Engineer: The target is a DUF3175 domain-containing protein from Sphingomonas, with this sequence: MAAAHKWSLDVTEHSDALDLEKDVFTRDDPRAIALSLKRSAEHSHRRKGTPFQSAMSMLTFYINRAGEDLPAKQKKVLEKAKEELRAAFGR

The starting nanobody, numbered sequentially along its chain, is: QVQLQESGGGLVQAGGSLRLSCAASGSISSFDAMGWYRQAPGKQRELVAVIVFGAIRYADSVKGRFTISRDNAKNTVYLQMDSLRPEDTAVYYCNAALYEDPGREYWGQGTQVTVSS

A model of the two together, with the target as the first chain:
């Protein structure tokens, strides 16, 4: 039932929405989260800063707005993802 | 330039259902976060449900009873509220934000939900 259809694959291509990978903020591997955000930021048409600034802003935005009730484990994963993001961009 | 308009509030008996809608109009066609907050008289505003980059979070008090959803084509967020309790009585506010400007949030005017016993 869940067939992908090419004509609908890029709805965000015609808007200013970000192309974030599915479930990026719920993954349990900080490096996987960071690399996913790096890819999204590098391919974003909305970016106003460097790709690093954009990726870090997306991560921080999520933590601040969804994060007050996040499980402690996931909050730690996301905070470590900040460090992995810095490493991925050579910072 | 950006307006959020809530609708769907009203009076309902306990155990009943309501569906709130929040339509965004103006210069921003897509938001990175959209969600619902509520404020009962004499209480602080509290989160009900939020979608941030497509990920959904609920307050514990509404889990299993409320469902948030979003129609990106209409720039609209919905709150389906089932199994309503008198404790859900509040003004419900729509909220939206963009990741590039975290200090700028957009708020609707609010819609009253009243649940009678």
């Amino acid at each position: 039932m869940a067939a992908a259809h090419k004509w609908s694959l890029d709805v965000t291509e015609h808007s200013d929405a970000l192309d974030l990978e599915k479930d990026v903020f719920t993954r349990d591997d900080p490096r996987a989260i960071a690399l996913s955000l790096k890819r999204s930021a590098e391919h974003s048409h909305r970016r106003k800063g460097t790709p690093f600034q954009s990726a870090m802003s997306m991560l921080t935005f999520y933590i601040n707005r969804a994060g007050e009730d996040l499980p402690a484990k996931q909050k730690k994963v996301l905070e470590k993802a900040k460090e992995e993001l810095r490493a991925a961009f050579g910072r | 330039q950006v307006q959020l308009q809530e609708s769907g509030g009203g009076l309902v008996q306990a155990g009943g259902s309501l569906r709130l809608s929040c339509a965004a109009s103006g210069s921003i066609s897509s938001f990175d976060a959209m969600g619902w907050y509520r404020q009962a008289p004499g209480k602080q505003r509290e989160l009900v449900a939020v979608i941030v980059f497509g990920a959904i979070r609920y307050a514990d008090s509404v889990k299993g009873r409320f469902t948030i959803s979003r129609d990106n084509a209409k720039n609209t967020v919905y709150l389906q509220m089932d199994s309503l309790r008198p404790e859900d009585t509040a003004v419900y506010y729509c909220n939206a934000a963009l990741y590039e400007d975290p200090g700028r949030e957009y708020w609707g005017q609010g819609t009253q939900v009243t649940v009678s016993s």

Analyst: Every structure and outcome here is a model's prediction, and nothing has been measured in a lab.

Engineer: What do the binder mutations F53→Y and P102→M do together?

Analyst: The design scores about level with the start, which remains the incumbent. In CDR2, Y53 keeps phenylalanine's contacts with target L18, L20, F25, M58, F61 and Y62, and adds a hydrogen bond to the M58 backbone. In CDR3, M102 trades proline's backbone hydrogen bond to target R65 for contact with F61. Gains and losses may cancel.

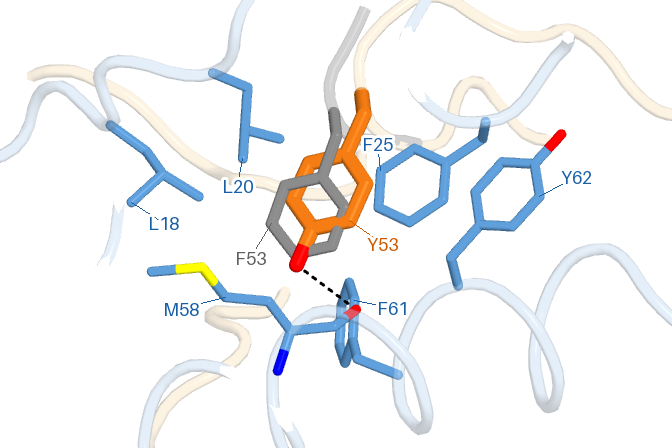
F53→Y beside target L18, L20, F25, M58, F61 and Y62, with the old side chain gray, the new one orange and target residues blue. Here and below, any dashes link polar atoms that lie close in one sampled model; some don't hold up in repeat predictions, and the text doesn't count them.

Engineer: What about D32→L, in CDR1?

Analyst: It scores far below the incumbent. Binder D32 forms a salt bridge with target R46 and rests against F61. With leucine, the model cannot place the binder reliably, plausibly because a hydrocarbon side chain offers the arginine no charge partner.

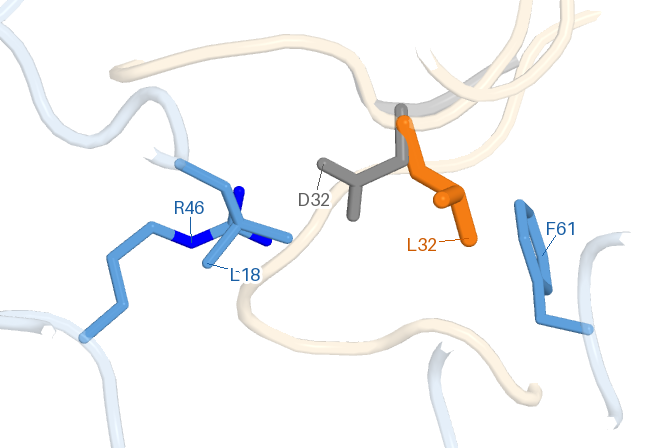
D32→L overlaid on the incumbent's pose, near target L18, R46 and F61.

Engineer: And S30→P with Y99→Q?

Analyst: By the model, this design is much less likely to bind, and its placement is uncertain. Binder S30 has no lasting contact, but Y99 in CDR3 lies against target L18, R46, S54, S57, M58 and F61 and hydrogen-bonds to S54. Losing that broad ring is a likely cause, though proline could also distort CDR1.

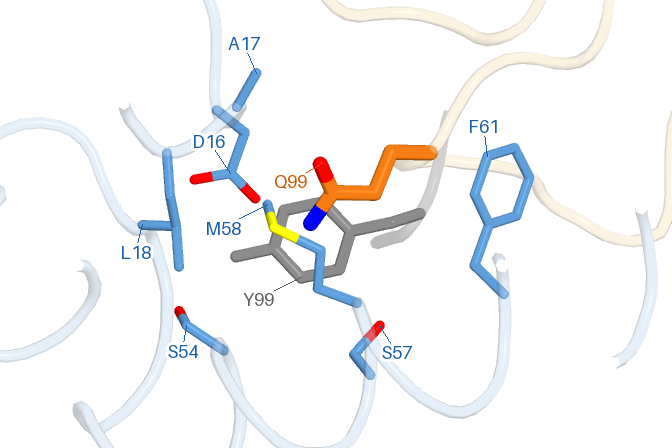
Y99→Q with target D16, A17, L18, S54, S57, M58 and F61.

Engineer: How does A59→K fare?

Analyst: It scores above the incumbent and takes its place. At this CDR2 position, both alanine and lysine only graze target D69. Neighboring binder D60 gains a backbone hydrogen bond to D69, while binder F53 loses contact with target Y62 and binder Y99 loses its bond to target S54. Positive charge may suit this acidic loop, but the lysine forms no salt bridge.

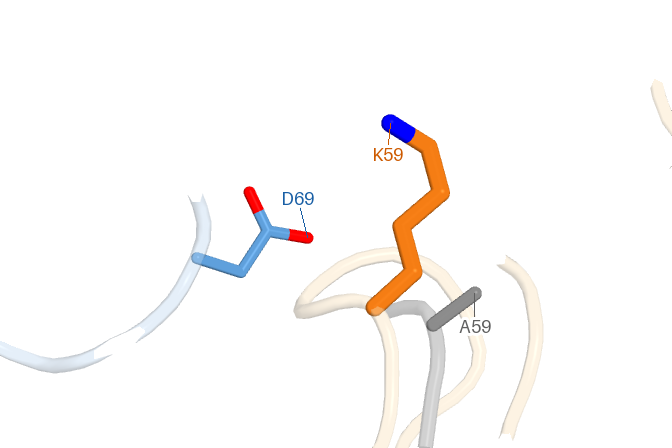
A59→K next to target D69.

Engineer: What happens with V50→K, also in CDR2?

Analyst: The model makes it less likely to bind than the incumbent. Valine only brushes target R65, whereas lysine hydrogen-bonds to its backbone, and the two interactions just lost return. But binder R57 lets go of target A66, L70 and the D69 backbone, which may cost more than those gains are worth.

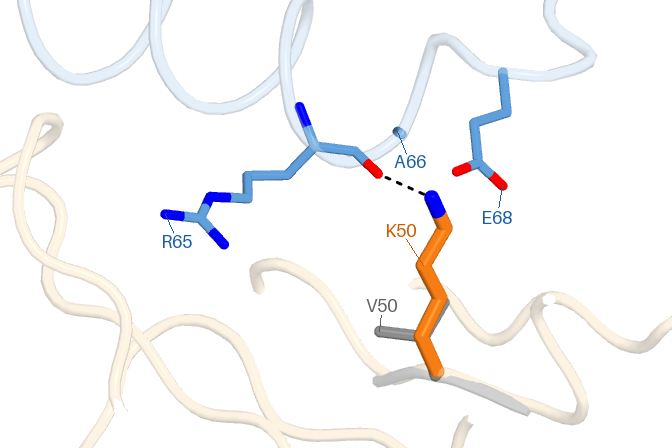
V50→K near target R65, A66 and E68, with the old binder overlaid on the new pose.

Engineer: What does V52→W do?

Analyst: The design falls far below the incumbent. Binder V52, in CDR2, nestles against target F61, Y62 and R65. With tryptophan no dependable binding arrangement emerges, which suggests the double ring is too big for the space.

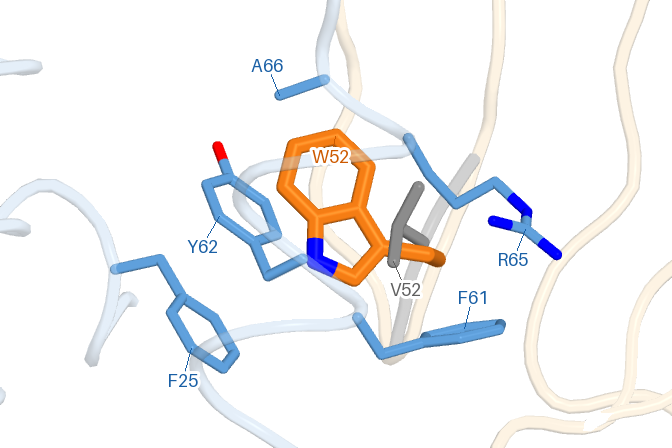
V52→W overlaid on the incumbent's pose, among target F25, F61, Y62, R65 and A66.

Engineer: And V52→I?

Analyst: That scores above the incumbent and is carried forward alongside K59. Isoleucine touches the same three target residues as valine. Binder R57 adds a hydrogen bond to the target A66 backbone, and binder Y99 regains its bond to target S54. One extra carbon probably fills the space more snugly without crowding it.

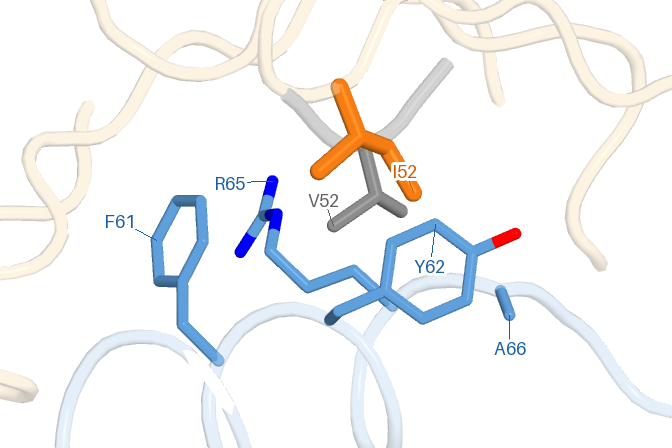
V52→I with target F61, Y62, R65 and A66.

Engineer: How about D32→E with F53→I?

Analyst: The pair is far less likely to bind, according to the model, which settles on no clear pose. Glutamate keeps the charge that pairs with target R46 but is longer. Isoleucine branches near the backbone and may fit poorly where the binder's phenylalanine meets target L20, F25, M58 and F61. Either mutation could be responsible.

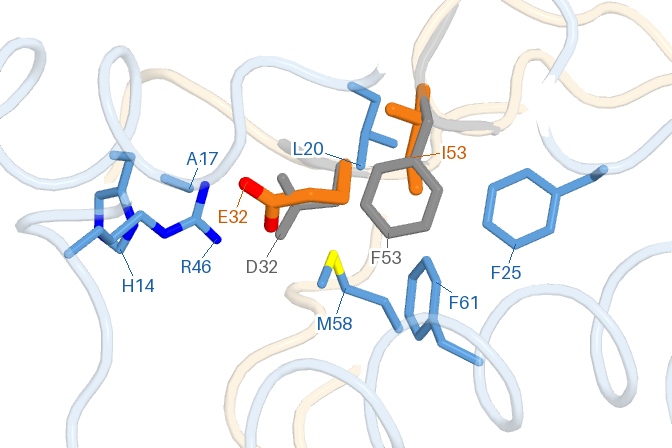
D32→E and F53→I overlaid on the incumbent's pose, with target H14, A17, L20, F25, R46, M58 and F61.

Engineer: What comes of F53→L with L98→N?

Analyst: This design scores above the incumbent and replaces it, so both mutations stay. Binder L53 keeps all of phenylalanine's hydrophobic partners, so a ring seems unnecessary. In CDR3, L98 lay against target H14, while N98 only skims R46 and F61. The binder shifts, and its R57 gains contact with target Y62. Neither mutation can be credited alone.

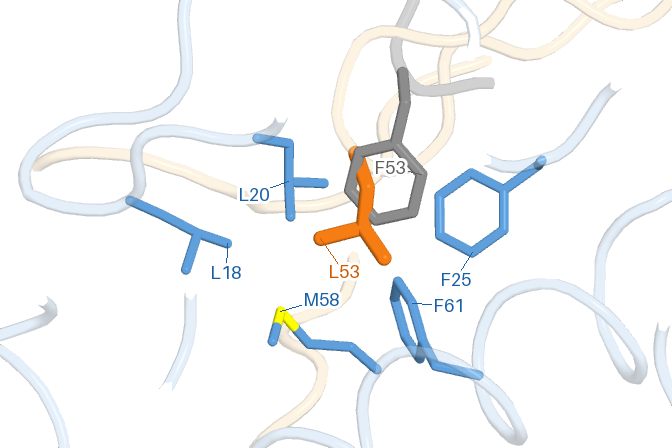
F53→L among target L18, L20, F25, M58 and F61.

Engineer: What about E105→G, in CDR3?

Analyst: It comes in below the incumbent. Binder E105 forms a salt bridge with target R65, and glycine keeps no contact. As the pose moves, binder I52 reaches target A66, but binder R57 loses its hydrogen bond there. The charge pair probably helps hold the binder against this helix.

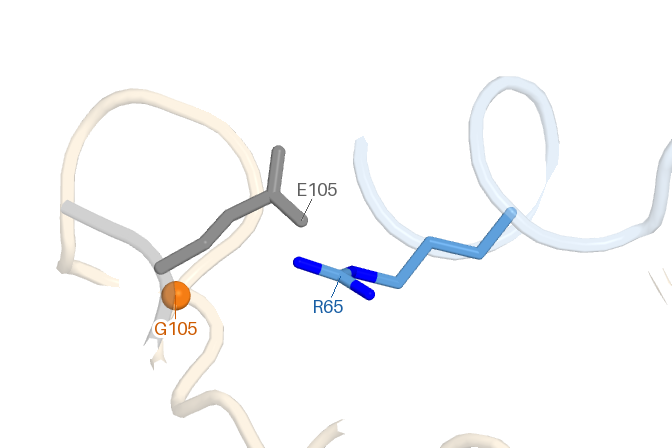
E105→G beside target R65.

Engineer: And R57→L, in CDR2?

Analyst: Binding becomes much less likely, by the model. The binder's arginine lies along target Y62, A66 and L70 and hydrogen-bonds to the backbones of A66 and D69. Leucine touches just A66 and D69, and its side chain cannot donate hydrogen bonds. The pose shifts and binder D60 leaves target D69. New contacts from binder L47 and I52 apparently do not compensate.

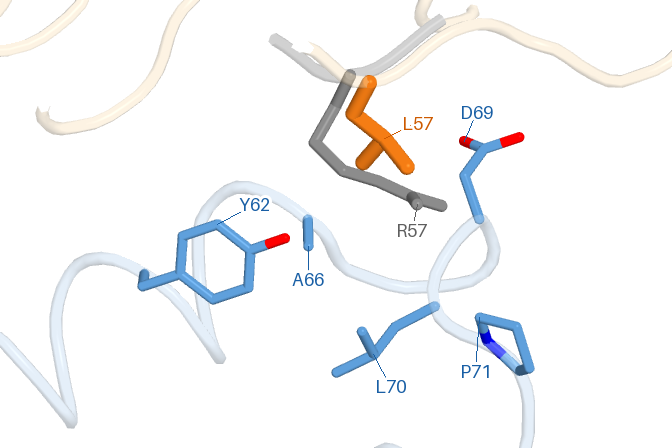
R57→L with target Y62, A66, D69, L70 and P71.

Engineer: How does D32→N compare?

Analyst: It scores far below the incumbent. Asparagine still touches target F61, but the salt bridge to R46 is gone, the binder moves, and its Y99 loses the bond to target S54. Asparagine is nearly aspartate's shape, so this points to the negative charge, consistent with the leucine result.

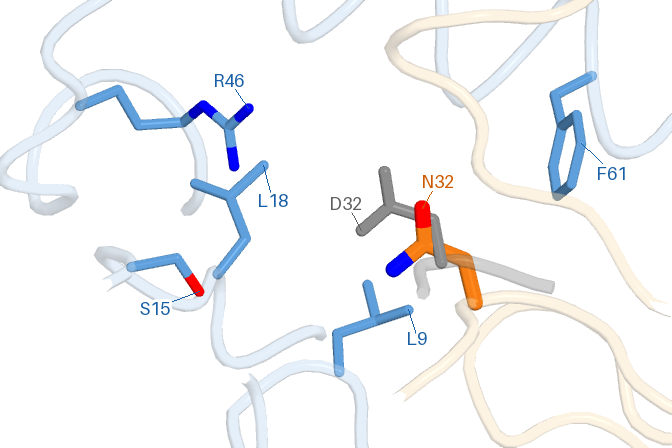
D32→N near target L9, S15, L18, R46 and F61.

Engineer: What does S30→A do, in CDR1?

Analyst: It scores about the same, and the incumbent stays. Serine makes only a glancing contact with target D16, and alanine makes no stable one. The hydroxyl appears to contribute little.

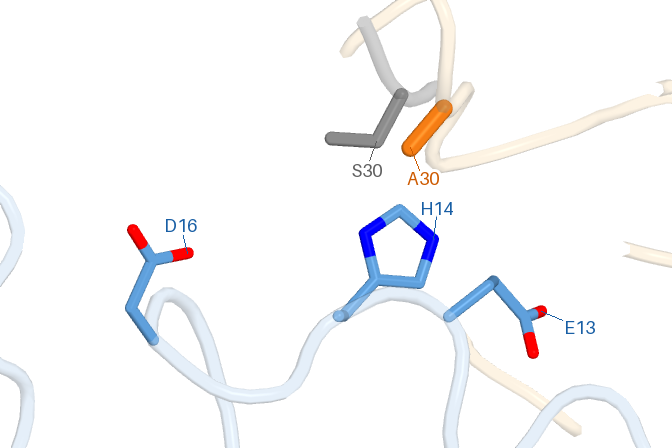
S30→A near target E13, H14 and D16.

Engineer: And Y99→R?

Analyst: The design lands far below the incumbent. Arginine gains a salt bridge to target D16 and a hydrogen bond to S57, and still touches M58 and F61, but it gives up L18, R46 and S54. In the shifted pose, binder D32 also loses its salt bridge to target R46. Together with the glutamine design, this suggests that polar reach cannot replace tyrosine's ring.

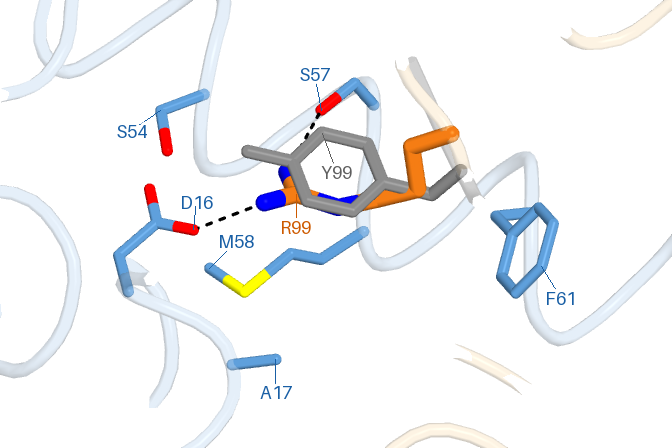
Y99→R with target D16, A17, S54, S57, M58 and F61, the old binder overlaid on the new pose.

Engineer: What happens with N98→W?

Analyst: The model finds it about as likely to bind, so N98 stays. Like asparagine, tryptophan only grazes target R46 and F61, so its extra bulk seems to go unused.

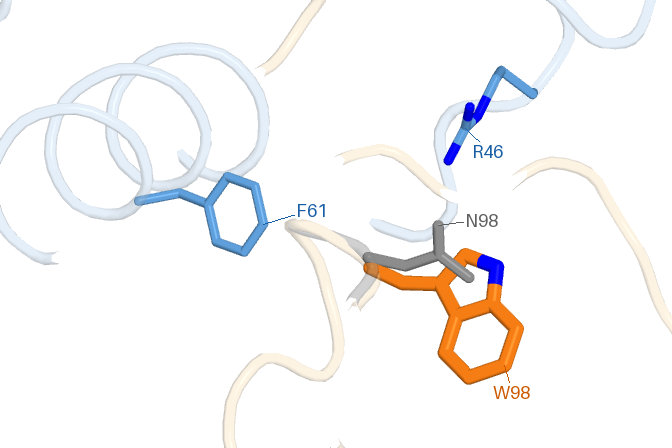
N98→W beside target R46 and F61.

Engineer: How about D32→W with R57→W?

Analyst: This design scores far below the incumbent, with no trustworthy pose. It removes both the charge paired with target R46 and the side chain that bonds to the backbones of target A66 and D69. Other single mutations at each position were already very costly, so either loss might be enough.

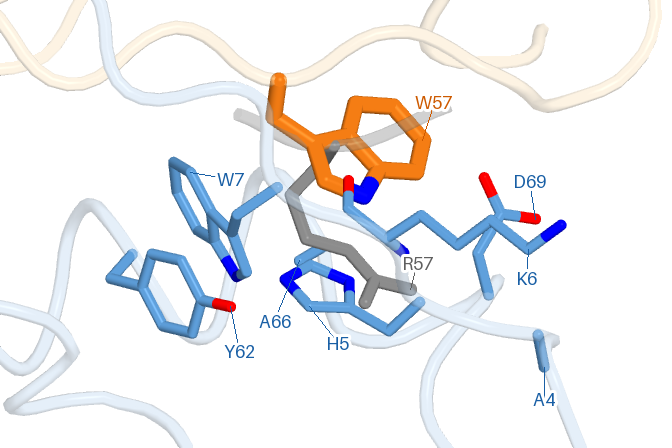
R57→W with target A4, H5, K6, W7, Y62, A66 and D69.

Engineer: And R57→I with E105→Q?

Analyst: The model rates the pair less likely to bind than the incumbent. Binder I57 touches target Y62, A66 and D69 but lacks arginine's hydrogen bonds, and Q105 turns the salt bridge with target R65 into a hydrogen bond. The pose shifts, and binder D60 again leaves target D69. The drop is milder than with R57→L, perhaps because contact with Y62 survives, but the two mutations cannot be separated.

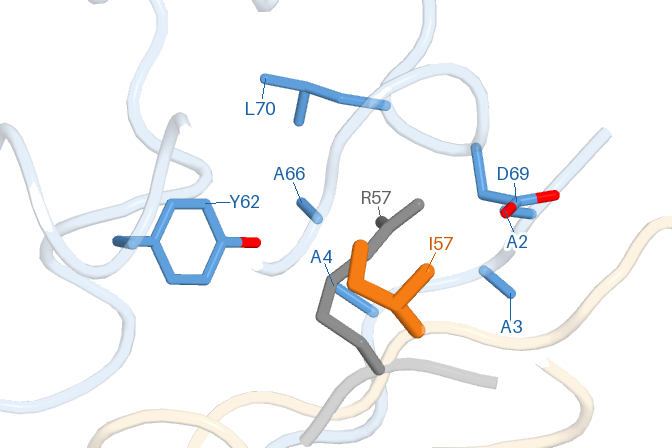
R57→I with target A2, A3, A4, Y62, A66, D69 and L70.

Engineer: What does N98→M do?

Analyst: It scores roughly even with the incumbent, which is kept. Methionine also just brushes target R46 and F61. Three quite different side chains behave alike here, suggesting a tolerant position.

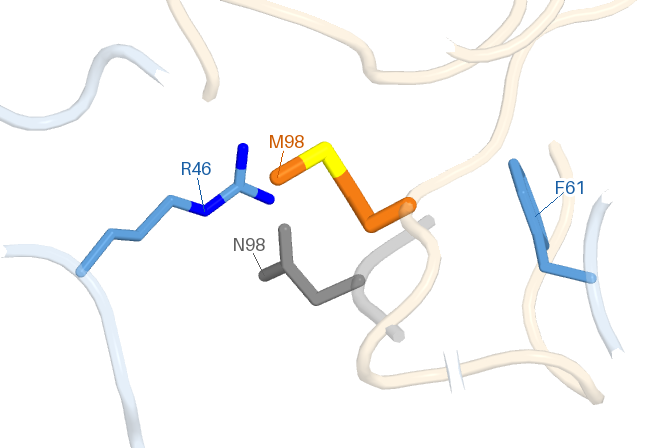
N98→M beside target R46 and F61.

Engineer: Which design is best overall?

Analyst: The one carrying V52→I, F53→L, A59→K and L98→N. It scores far above the start, and the model is confident of its interface. Its sequence is: QVQLQESGGGLVQAGGSLRLSCAASGSISSFDAMGWYRQAPGKQRELVAVIILGAIRYKDSVKGRFTISRDNAKNTVYLQMDSLRPEDTAVYYCNAANYEDPGREYWGQGTQVTVSS

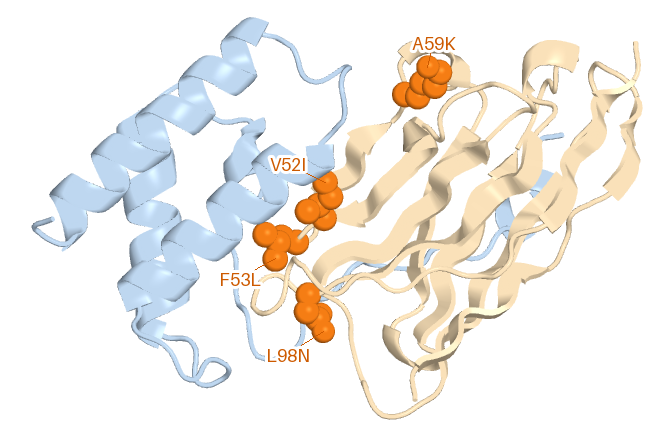
The whole final complex, with the target pale blue, the binder pale orange and side chains that differ from the start as orange spheres.

Engineer: What does this target want from a binder?

Analyst: The predictions favor a close hydrophobic fit around the target helix carrying M58, F61 and Y62. On the binder, that means isoleucine at 52, tyrosine at 99, and a nonpolar side chain such as leucine at 53, facing target L20, F25, M58 and F61.

Around that core, they favor acids opposite the target's arginines: binder D32 and E100 for R46, and binder E105 for R65, although E100 is never varied. Binder R57 is preferred for its long side chain and hydrogen bonds to the backbones of target A66 and D69. Lysine at binder 59 helps, for less clear reasons, while positions 30 and 98 have some freedom.

The predictions argue against removing the charge at binder 32, 57 or 105, replacing the ring at 99, or putting tryptophan at 52 or lysine at 50. A new salt bridge or hydrogen bond is not expected to improve binding if it comes at the cost of these anchors.